The target is a 4-vinyl reductase 4VR domain-containing protein from unclassified Theionarchaea.

Target sequence: MREVLPVEEKRRLIVLNSIFMKIQKTLEASIGDSSAKVLFTAGEEFGHKYMAVLKHEDQKTTIQDLLAELEATDFVKAQFSSDDLSFQVTDSPIATSYGDSGQPVCHFLAGFFTGIVSEFYGKEYNYKETSCKAIGDTICVFKPAEQ

Starting minibinder sequence: GKFKLLFKEEMEGMTPEEKREYRTAAHKMINDSAFGRVAKESPERIKALASDPEVRKNPKMRRKVAIHSGMVDSMLRVVYKAANQ

Predicted complex (target, then binder):
Amino acid sequence: MREVLPVEEKRRLIVLNSIFMKIQKTLEASIGDSSAKVLFTAGEEFGHKYMAVLKHEDQKTTIQDLLAELEATDFVKAQFSSDDLSFQVTDSPIATSYGDSGQPVCHFLAGFFTGIVSEFYGKEYNYKETSCKAIGDTICVFKPAEQ
Amino acid sequence: GKFKLLFKEEMEGMTPEEKREYRTAAHKMINDSAFGRVAKESPERIKALASDPEVRKNPKMRRKVAIHSGMVDSMLRVVYKAANQ
Repeated sequence: MREVLPVEEKRRLIVLNSIFMKIQKTLEASIGDSSAKVLFTAGEEFGHKYMAVLKHEDQKTTIQDLLAELEATDFVKAQFSSDDLSFQVTDSPIATSYGDSGQPVCHFLAGFFTGIVSEFYGKEYNYKETSCKAIGDTICVFKPAEQ
Repeated sequence: GKFKLLFKEEMEGMTPEEKREYRTAAHKMINDSAFGRVAKESPERIKALASDPEVRKNPKMRRKVAIHSGMVDSMLRVVYKAANQ
């Protein structure tokens, strides 16, 4: 049996993600469409802080380095396309956990990508989820509203 | 607190009845619901994970716990702002 990273530790973090989804569903039930802005704002604040911490640890940190860490820590598998500053997410923890929806649901991630890109370049961006697995798309895609 | 500012902006398009229902549901969520109990327990569970010898010995696991903790904290802060508008 391998002891490098116990399965129980992964399960604990999966439980934390389940708590995260309960927050989103309860907000949606309470405040409807306004939940999107609340979740986006939370993601944006976290994205700003996270990128700032990484840049402080190593000024050469790239967006790709941040994404590699997110995958290594089992949060999200995302790719960044420098041509149009888009993100592609194949297994969004939000869309995967949410189930079927009539509209994109990855509001925290859209905010998060907004925060990390805005912090990285030192100017304001605004990301939108233009494709979402919850509405039947193959993957989730996030693009800046104005490039 | 300053939680009012966020929901004030989002409440501009709501009827008076919708605003009452929203504030009532937010208060119920943080005080009496399964969410409220989990929100009080989540910092304690994260602290327990951070203290686990297997986690402390593994820099990548320490990082994983910190990242997930930050996400939960960000969501909890925003929810409490919503509940106190």

Every structure here is a computed model of binder and target together, and every outcome is a prediction from those models, not a measurement.

What does E10→S, in a loop of the binder, do to the starting design? Predicted binding is stronger, and this becomes the working design. The glutamate lay against target K37, whereas serine only grazes K37 and T41. The binder shifts, bringing its M14 and Y22 onto target K37 and its A25 onto target I31, while giving up some contacts with target I19, I23 and T26. The gain probably comes from this repositioning, since serine itself touches so little.

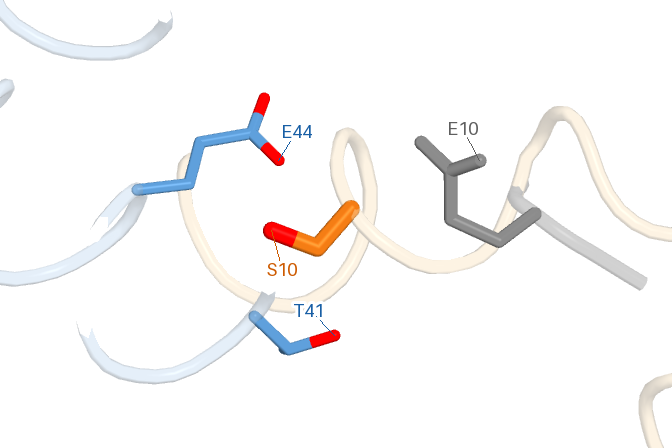
E10→S near target T41 and E44, with the old binder laid onto the new pose, the old side chain gray, the new one orange and target residues blue. In every panel, a dashed line is a polar contact in that particular model; the text follows the consensus of the predictions, so the two can differ.

How does the binder fare with I46→V/K60→F, in helices 3 and 5? It is predicted to bind more weakly, and the pair is dropped. Binder I46 rested on target I19, but the shorter valine merely brushes target L16. Binder K60 made a salt bridge with target D74 and a hydrogen bond to the backbone of A72; phenylalanine lies against target A72 and T73 but can form neither bond. Either loss could matter, and the trial does not separate them.

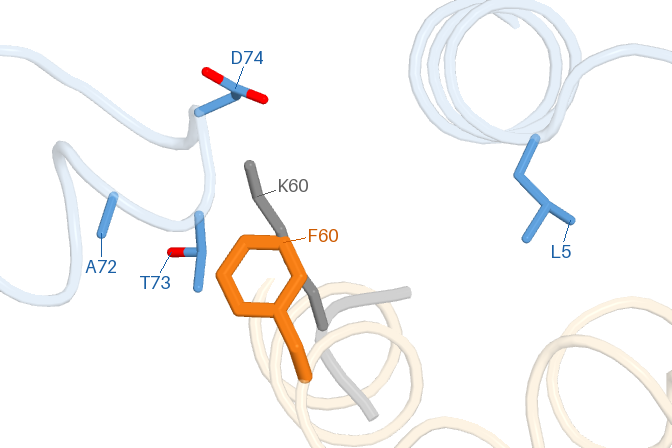
K60→F with target L5, A72, T73 and D74.

What follows from M75→Y in binder helix 5? Predicted binding is greatly reduced, so methionine stays. It nestles among target F20, I23, L39, A42 and F108, a wholly nonpolar pocket. With tyrosine the binder cannot be placed reliably, leaving no new contacts to interpret. A rigid ring with a polar tip plausibly fits badly where a flexible methionine can adapt.

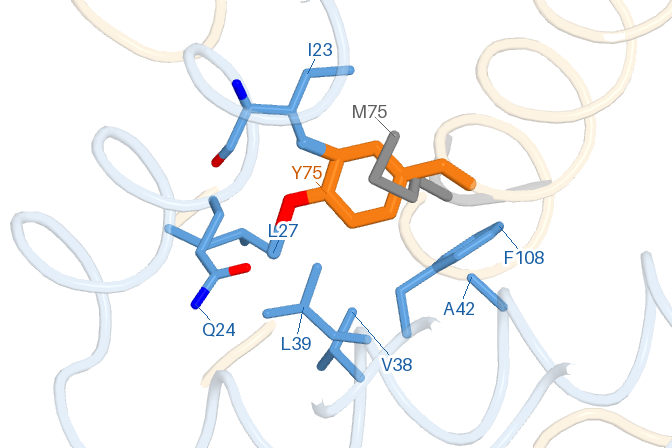
M75→Y among target I23, L27, L39, A42 and F108.

Does K64→R, which preserves a positive charge in binder helix 5, make a difference? The design is predicted to bind more tightly, and the replacement is carried forward. Lysine formed salt bridges with target E9 and D74. Arginine instead lies against target L13, T73 and F75 and hydrogen bonds to N17. Its broad, flat end can both cover nonpolar surface and donate hydrogen bonds, which seems to be worth more here than the two lost charge pairs.

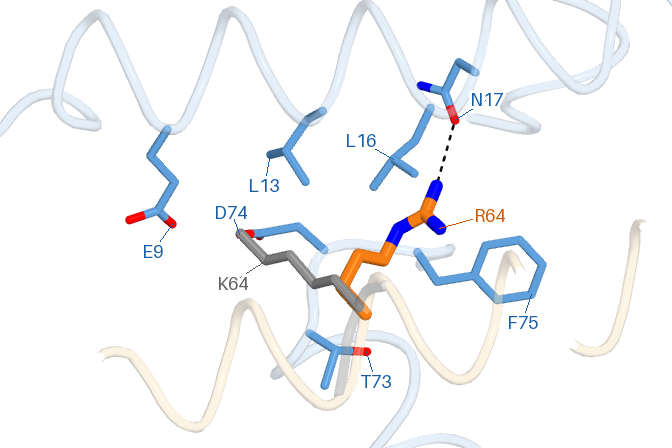
K64→R with target E9, L13, N17, T73, D74 and F75.

What happens when R45→A cuts back a long side chain in binder helix 3? Predicted binding is essentially unchanged, and the working design keeps arginine. Both residues touch target I19, suggesting that this contact needs only the part of the residue nearest the backbone.

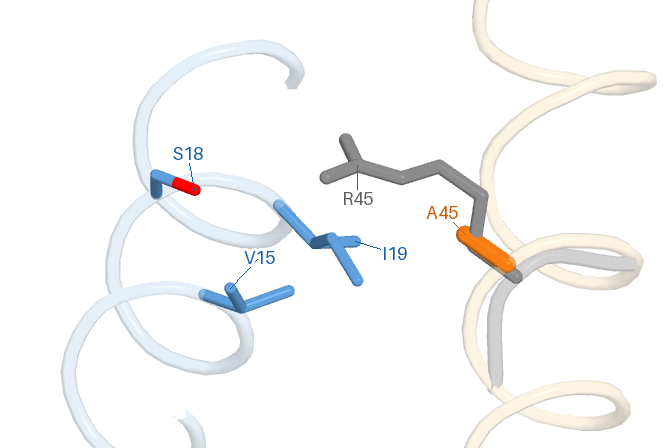
R45→A beside target V15, S18 and I19.

And what of R45→M, which offers length without charge at the same binder position? Again predicted binding holds about level, and arginine remains. Methionine also meets target I19, while elsewhere binder Y22 loses touch with target V38 and binder K28 with target I31. A longer nonpolar side chain appears to find nothing extra here.

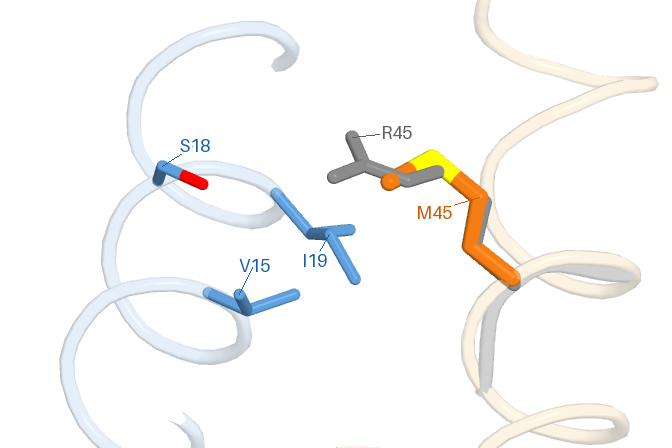
R45→M beside target V15, S18 and I19.

What is the effect of H27→Q in binder helix 2? Predicted binding is improved, and glutamine joins the working design. Neither side chain keeps up any contact with the target, so the contacts do not explain the gain. An effect on the binder's own fold is possible, but that is conjecture.

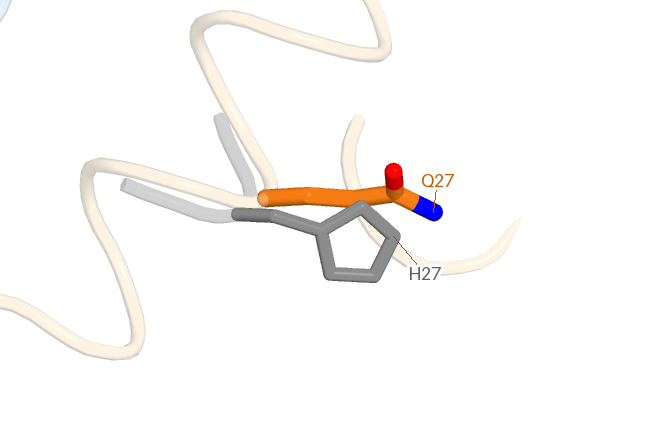
H27→Q, with no target residue near enough to be drawn.

How does Y22→F/M29→L, also in binder helix 2, compare with the working design? It is superior by the computed score, and both replacements are kept. Phenylalanine retains tyrosine's contacts with target K37 and V38 and adds T41. Leucine retains methionine's contacts with target L27 and I31 and lets go of the polar S30. Both plausibly suit the nonpolar patches along this side of the target, but since they arrive together, neither can be given the credit.

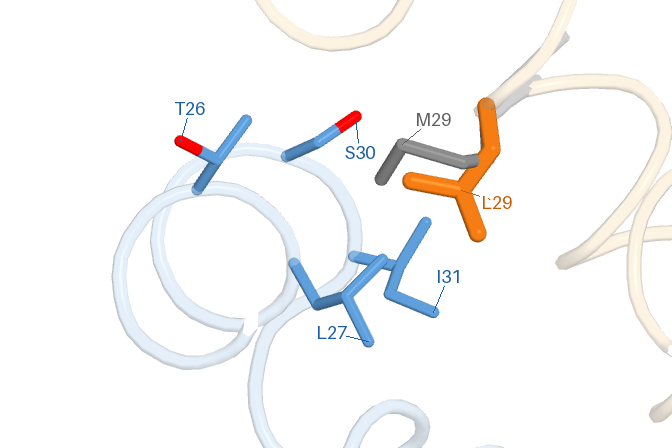
M29→L with target T26, L27, S30 and I31.

What if R45→Y puts an aromatic ring into binder helix 3? Predicted binding is much weaker, and the replacement is discarded. Tyrosine leaves target I19 and only skims V15. Its neighbors lose their hold too: binder E41 its salt bridge with target K22, and binder S42 and I46 their contacts with target I23 and I19. Since alanine and methionine were tolerated, the lost charge is an unlikely cause. More probably the bulky ring keeps this helix from settling against the target.

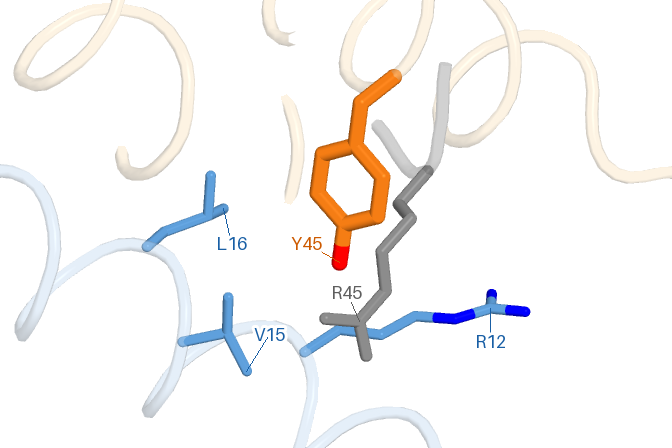
R45→Y near target R12, V15 and L16, with the old binder laid onto the new pose.

How does the design respond to L29→H in binder helix 2? It is predicted to bind far more weakly, so leucine stays. Leucine covered target L27 and I31, whereas histidine finds no lasting partner. Binder M14 and F22 also part from target K37, and binder F3 and K4 come to touch target I31. A polar ring seems a poor match for this hydrophobic patch, and the new contacts do not compensate.

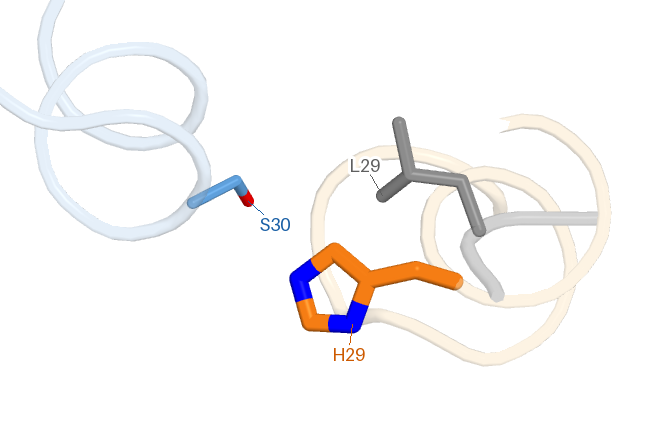
L29→H near target S30, with the old binder laid onto the new pose.

What comes of I67→M in binder helix 5? There is no real change in predicted binding, and isoleucine is retained. Both side chains sit against target F46 and F75, with methionine exchanging target Y50 for L70. Binder R63 loses its hydrogen bond to target Y50, while binder K60 gains a contact with target A72. This nonpolar site appears to accept either shape.

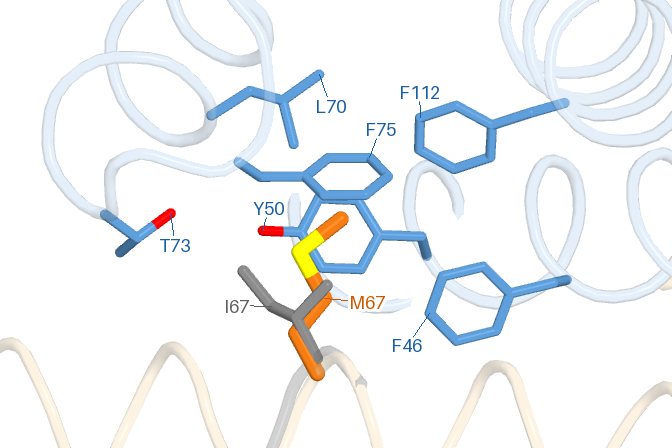
I67→M among target F46, Y50, L70 and F75.

Does removing a charge from a binder loop with E9→N alter anything? Predicted binding stays about the same, and the replacement is not adopted. The glutamate only just reached target E45, and asparagine makes no consistent contact. Separating like charges can help, but this pair was probably too loosely associated to matter.

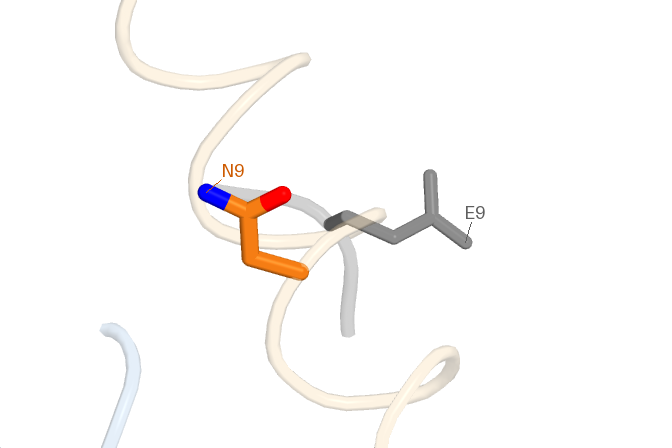
E9→N, with the old binder laid onto the new pose and no target residue near enough to be drawn.

Where does L49→Y, in binder helix 3, leave the design? It is roughly equal by the computed score, so leucine remains. Tyrosine preserves the contacts with target R12 and L16 and adds a hydrogen bond to the backbone of R12. Binder R64 gains a salt bridge with target D74, but binder V55 and M61 lose touch with target R12. The gains and losses seem to cancel.

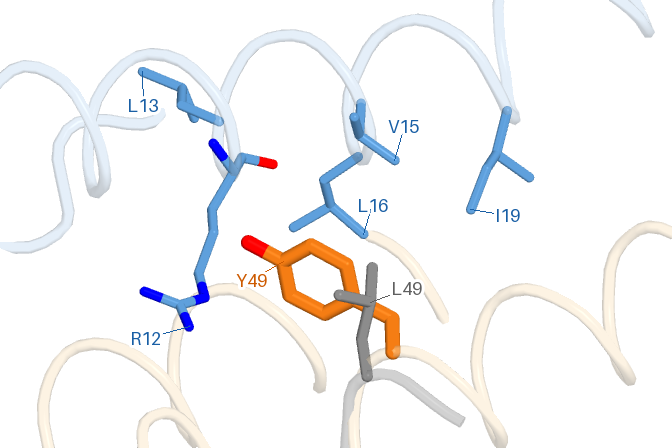
L49→Y with target R12, L13, V15, L16 and I19.

What does E54→L do in binder helix 4? Predicted binding is effectively unchanged, and the working design stays as it is. Glutamate hardly reached target R12, whereas leucine rests on both E8 and R12. However, binder V55 loses its own contact with target R12, so the leucine may simply be taking over its neighbor's role.

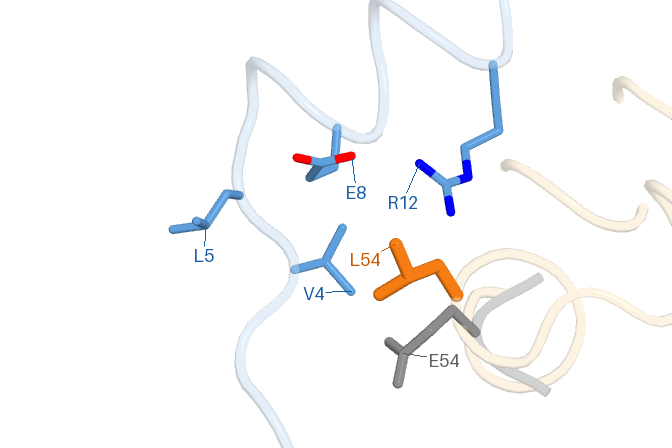
E54→L with target V4, L5, E8 and R12.

How does L49→R in binder helix 3 turn out? Predicted binding is sharply reduced, and leucine is kept. Where leucine lay against target R12 and L16, arginine sets a positive charge next to that of R12. The binder shifts, and its E41, S42 and I46 lose their respective contacts with target K22, I23 and I19. Because the large but neutral tyrosine was tolerated, repulsion is a likelier explanation than size.

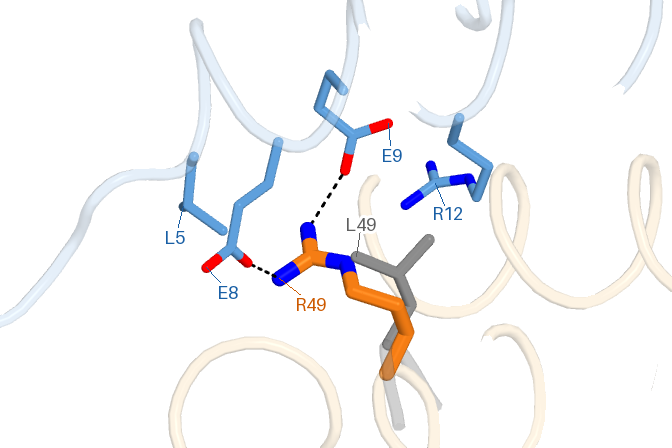
L49→R near target L5, E8, E9 and R12, with the old binder laid onto the new pose.

What results from L6→V/K8→Y, in binder helix 1 and the loop after it? The design is predicted to bind about as tightly as before, and neither replacement is kept. Valine gives up leucine's glancing contact with target K49. Tyrosine lies on target H48, as lysine did, and adds a hydrogen bond to target E44. Such a bond may gain little in competition with water, though the two replacements could also offset each other.

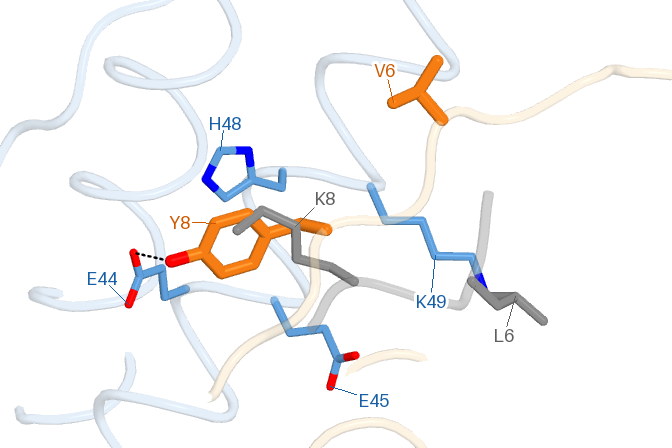
L6→V/K8→Y with target E44, E45, H48 and K49.

What happens when F35→I exchanges one nonpolar residue for another in binder helix 3? The result is far inferior by the computed score, and phenylalanine stays. The ring rested on target L27, and isoleucine actually touches more, adding target T26 and S30. Yet binder F22 loses target T41, binder K28 loses target I31, and the salt bridge from binder E41 to target K22 breaks. The ring's shape may support the surrounding interface in a way that a shorter, branched side chain cannot.

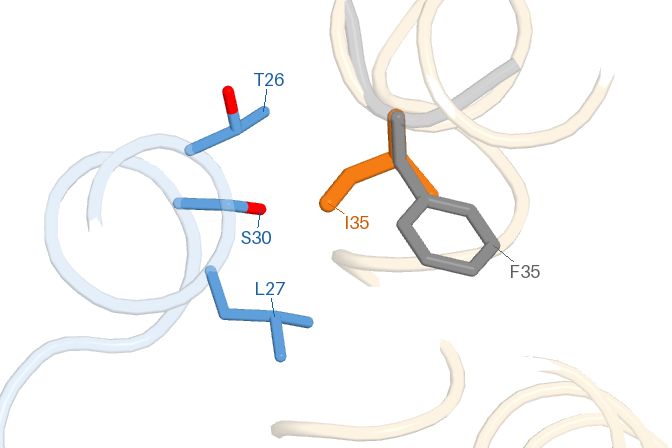
F35→I with target T26, L27 and S30.

How does L29→Q in binder helix 2 fare? Predicted binding is weaker, though the drop is smaller than with histidine, and leucine is retained. Glutamine does not keep leucine's contacts with target L27 and I31. As with histidine, binder M14 and F22 leave target K37, and binder F3 meets target S30 and I31. Methionine and leucine both engage this patch and neither polar residue does, which points to a need for a hydrophobic side chain.

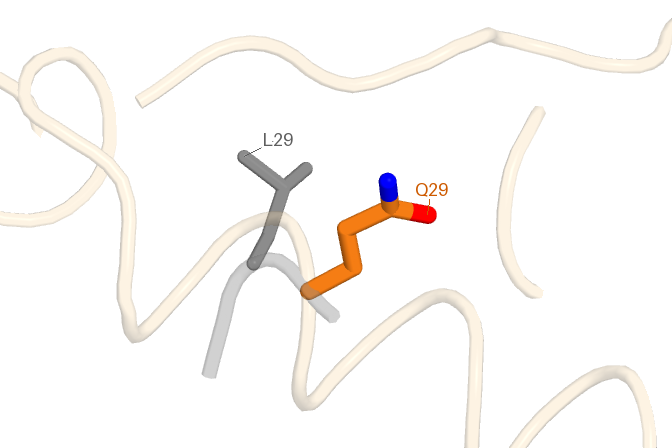
L29→Q, with the old binder laid onto the new pose and no target residue near enough to be drawn.

The best design overall carries E10→S/Y22→F/H27→Q/M29→L/K64→R. Its predicted binding is much stronger than that of the starting design, and its interface is modeled with confidence.

Final sequence: GKFKLLFKESMEGMTPEEKREFRTAAQKLINDSAFGRVAKESPERIKALASDPEVRKNPKMRRRVAIHSGMVDSMLRVVYKAANQ

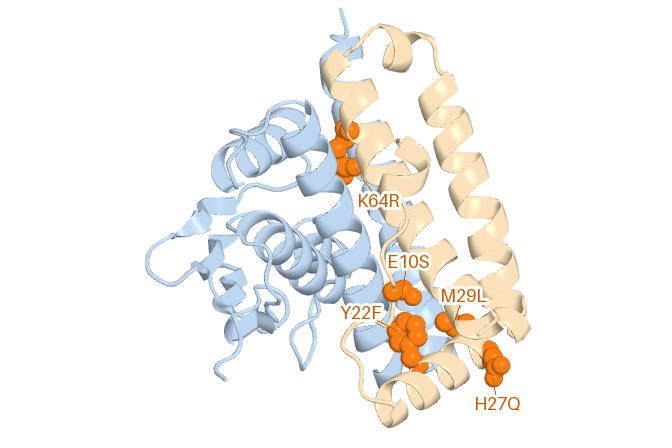
The whole final complex, with the target pale blue, the binder pale orange and the side chains that differ from the start as orange spheres.

Against this target, the predictions favor well-fitted nonpolar side chains on three binder helices. In helix 5, binder M75 occupies the pocket of target F20, I23, A42 and F108, alongside binder M71 and an isoleucine or methionine at 67, both of which meet target F46 and F75. Arginine is preferred to lysine at binder position 64, where it combines packing with a hydrogen bond to target N17. In helix 2, the favored pair is binder F22, on target K37, V38 and T41, and binder L29, on target L27 and I31. In helix 3, the models favor phenylalanine at 35, a small or flexible residue at 45, and an uncharged one such as leucine or tyrosine at 49. Binder S10 and Q27 are also favored, despite little or no direct contact.

In the binder, the predictions argue against tyrosine at 75 or 45, polar residues at 29, isoleucine at 35, the pair I46→V/K60→F, and a positive charge at 49 beside target R12. Extra contacts from binder positions 8, 49 and 54 bring no clear predicted gain, so a replacement is best judged by what happens across the whole interface as well as by what it touches itself.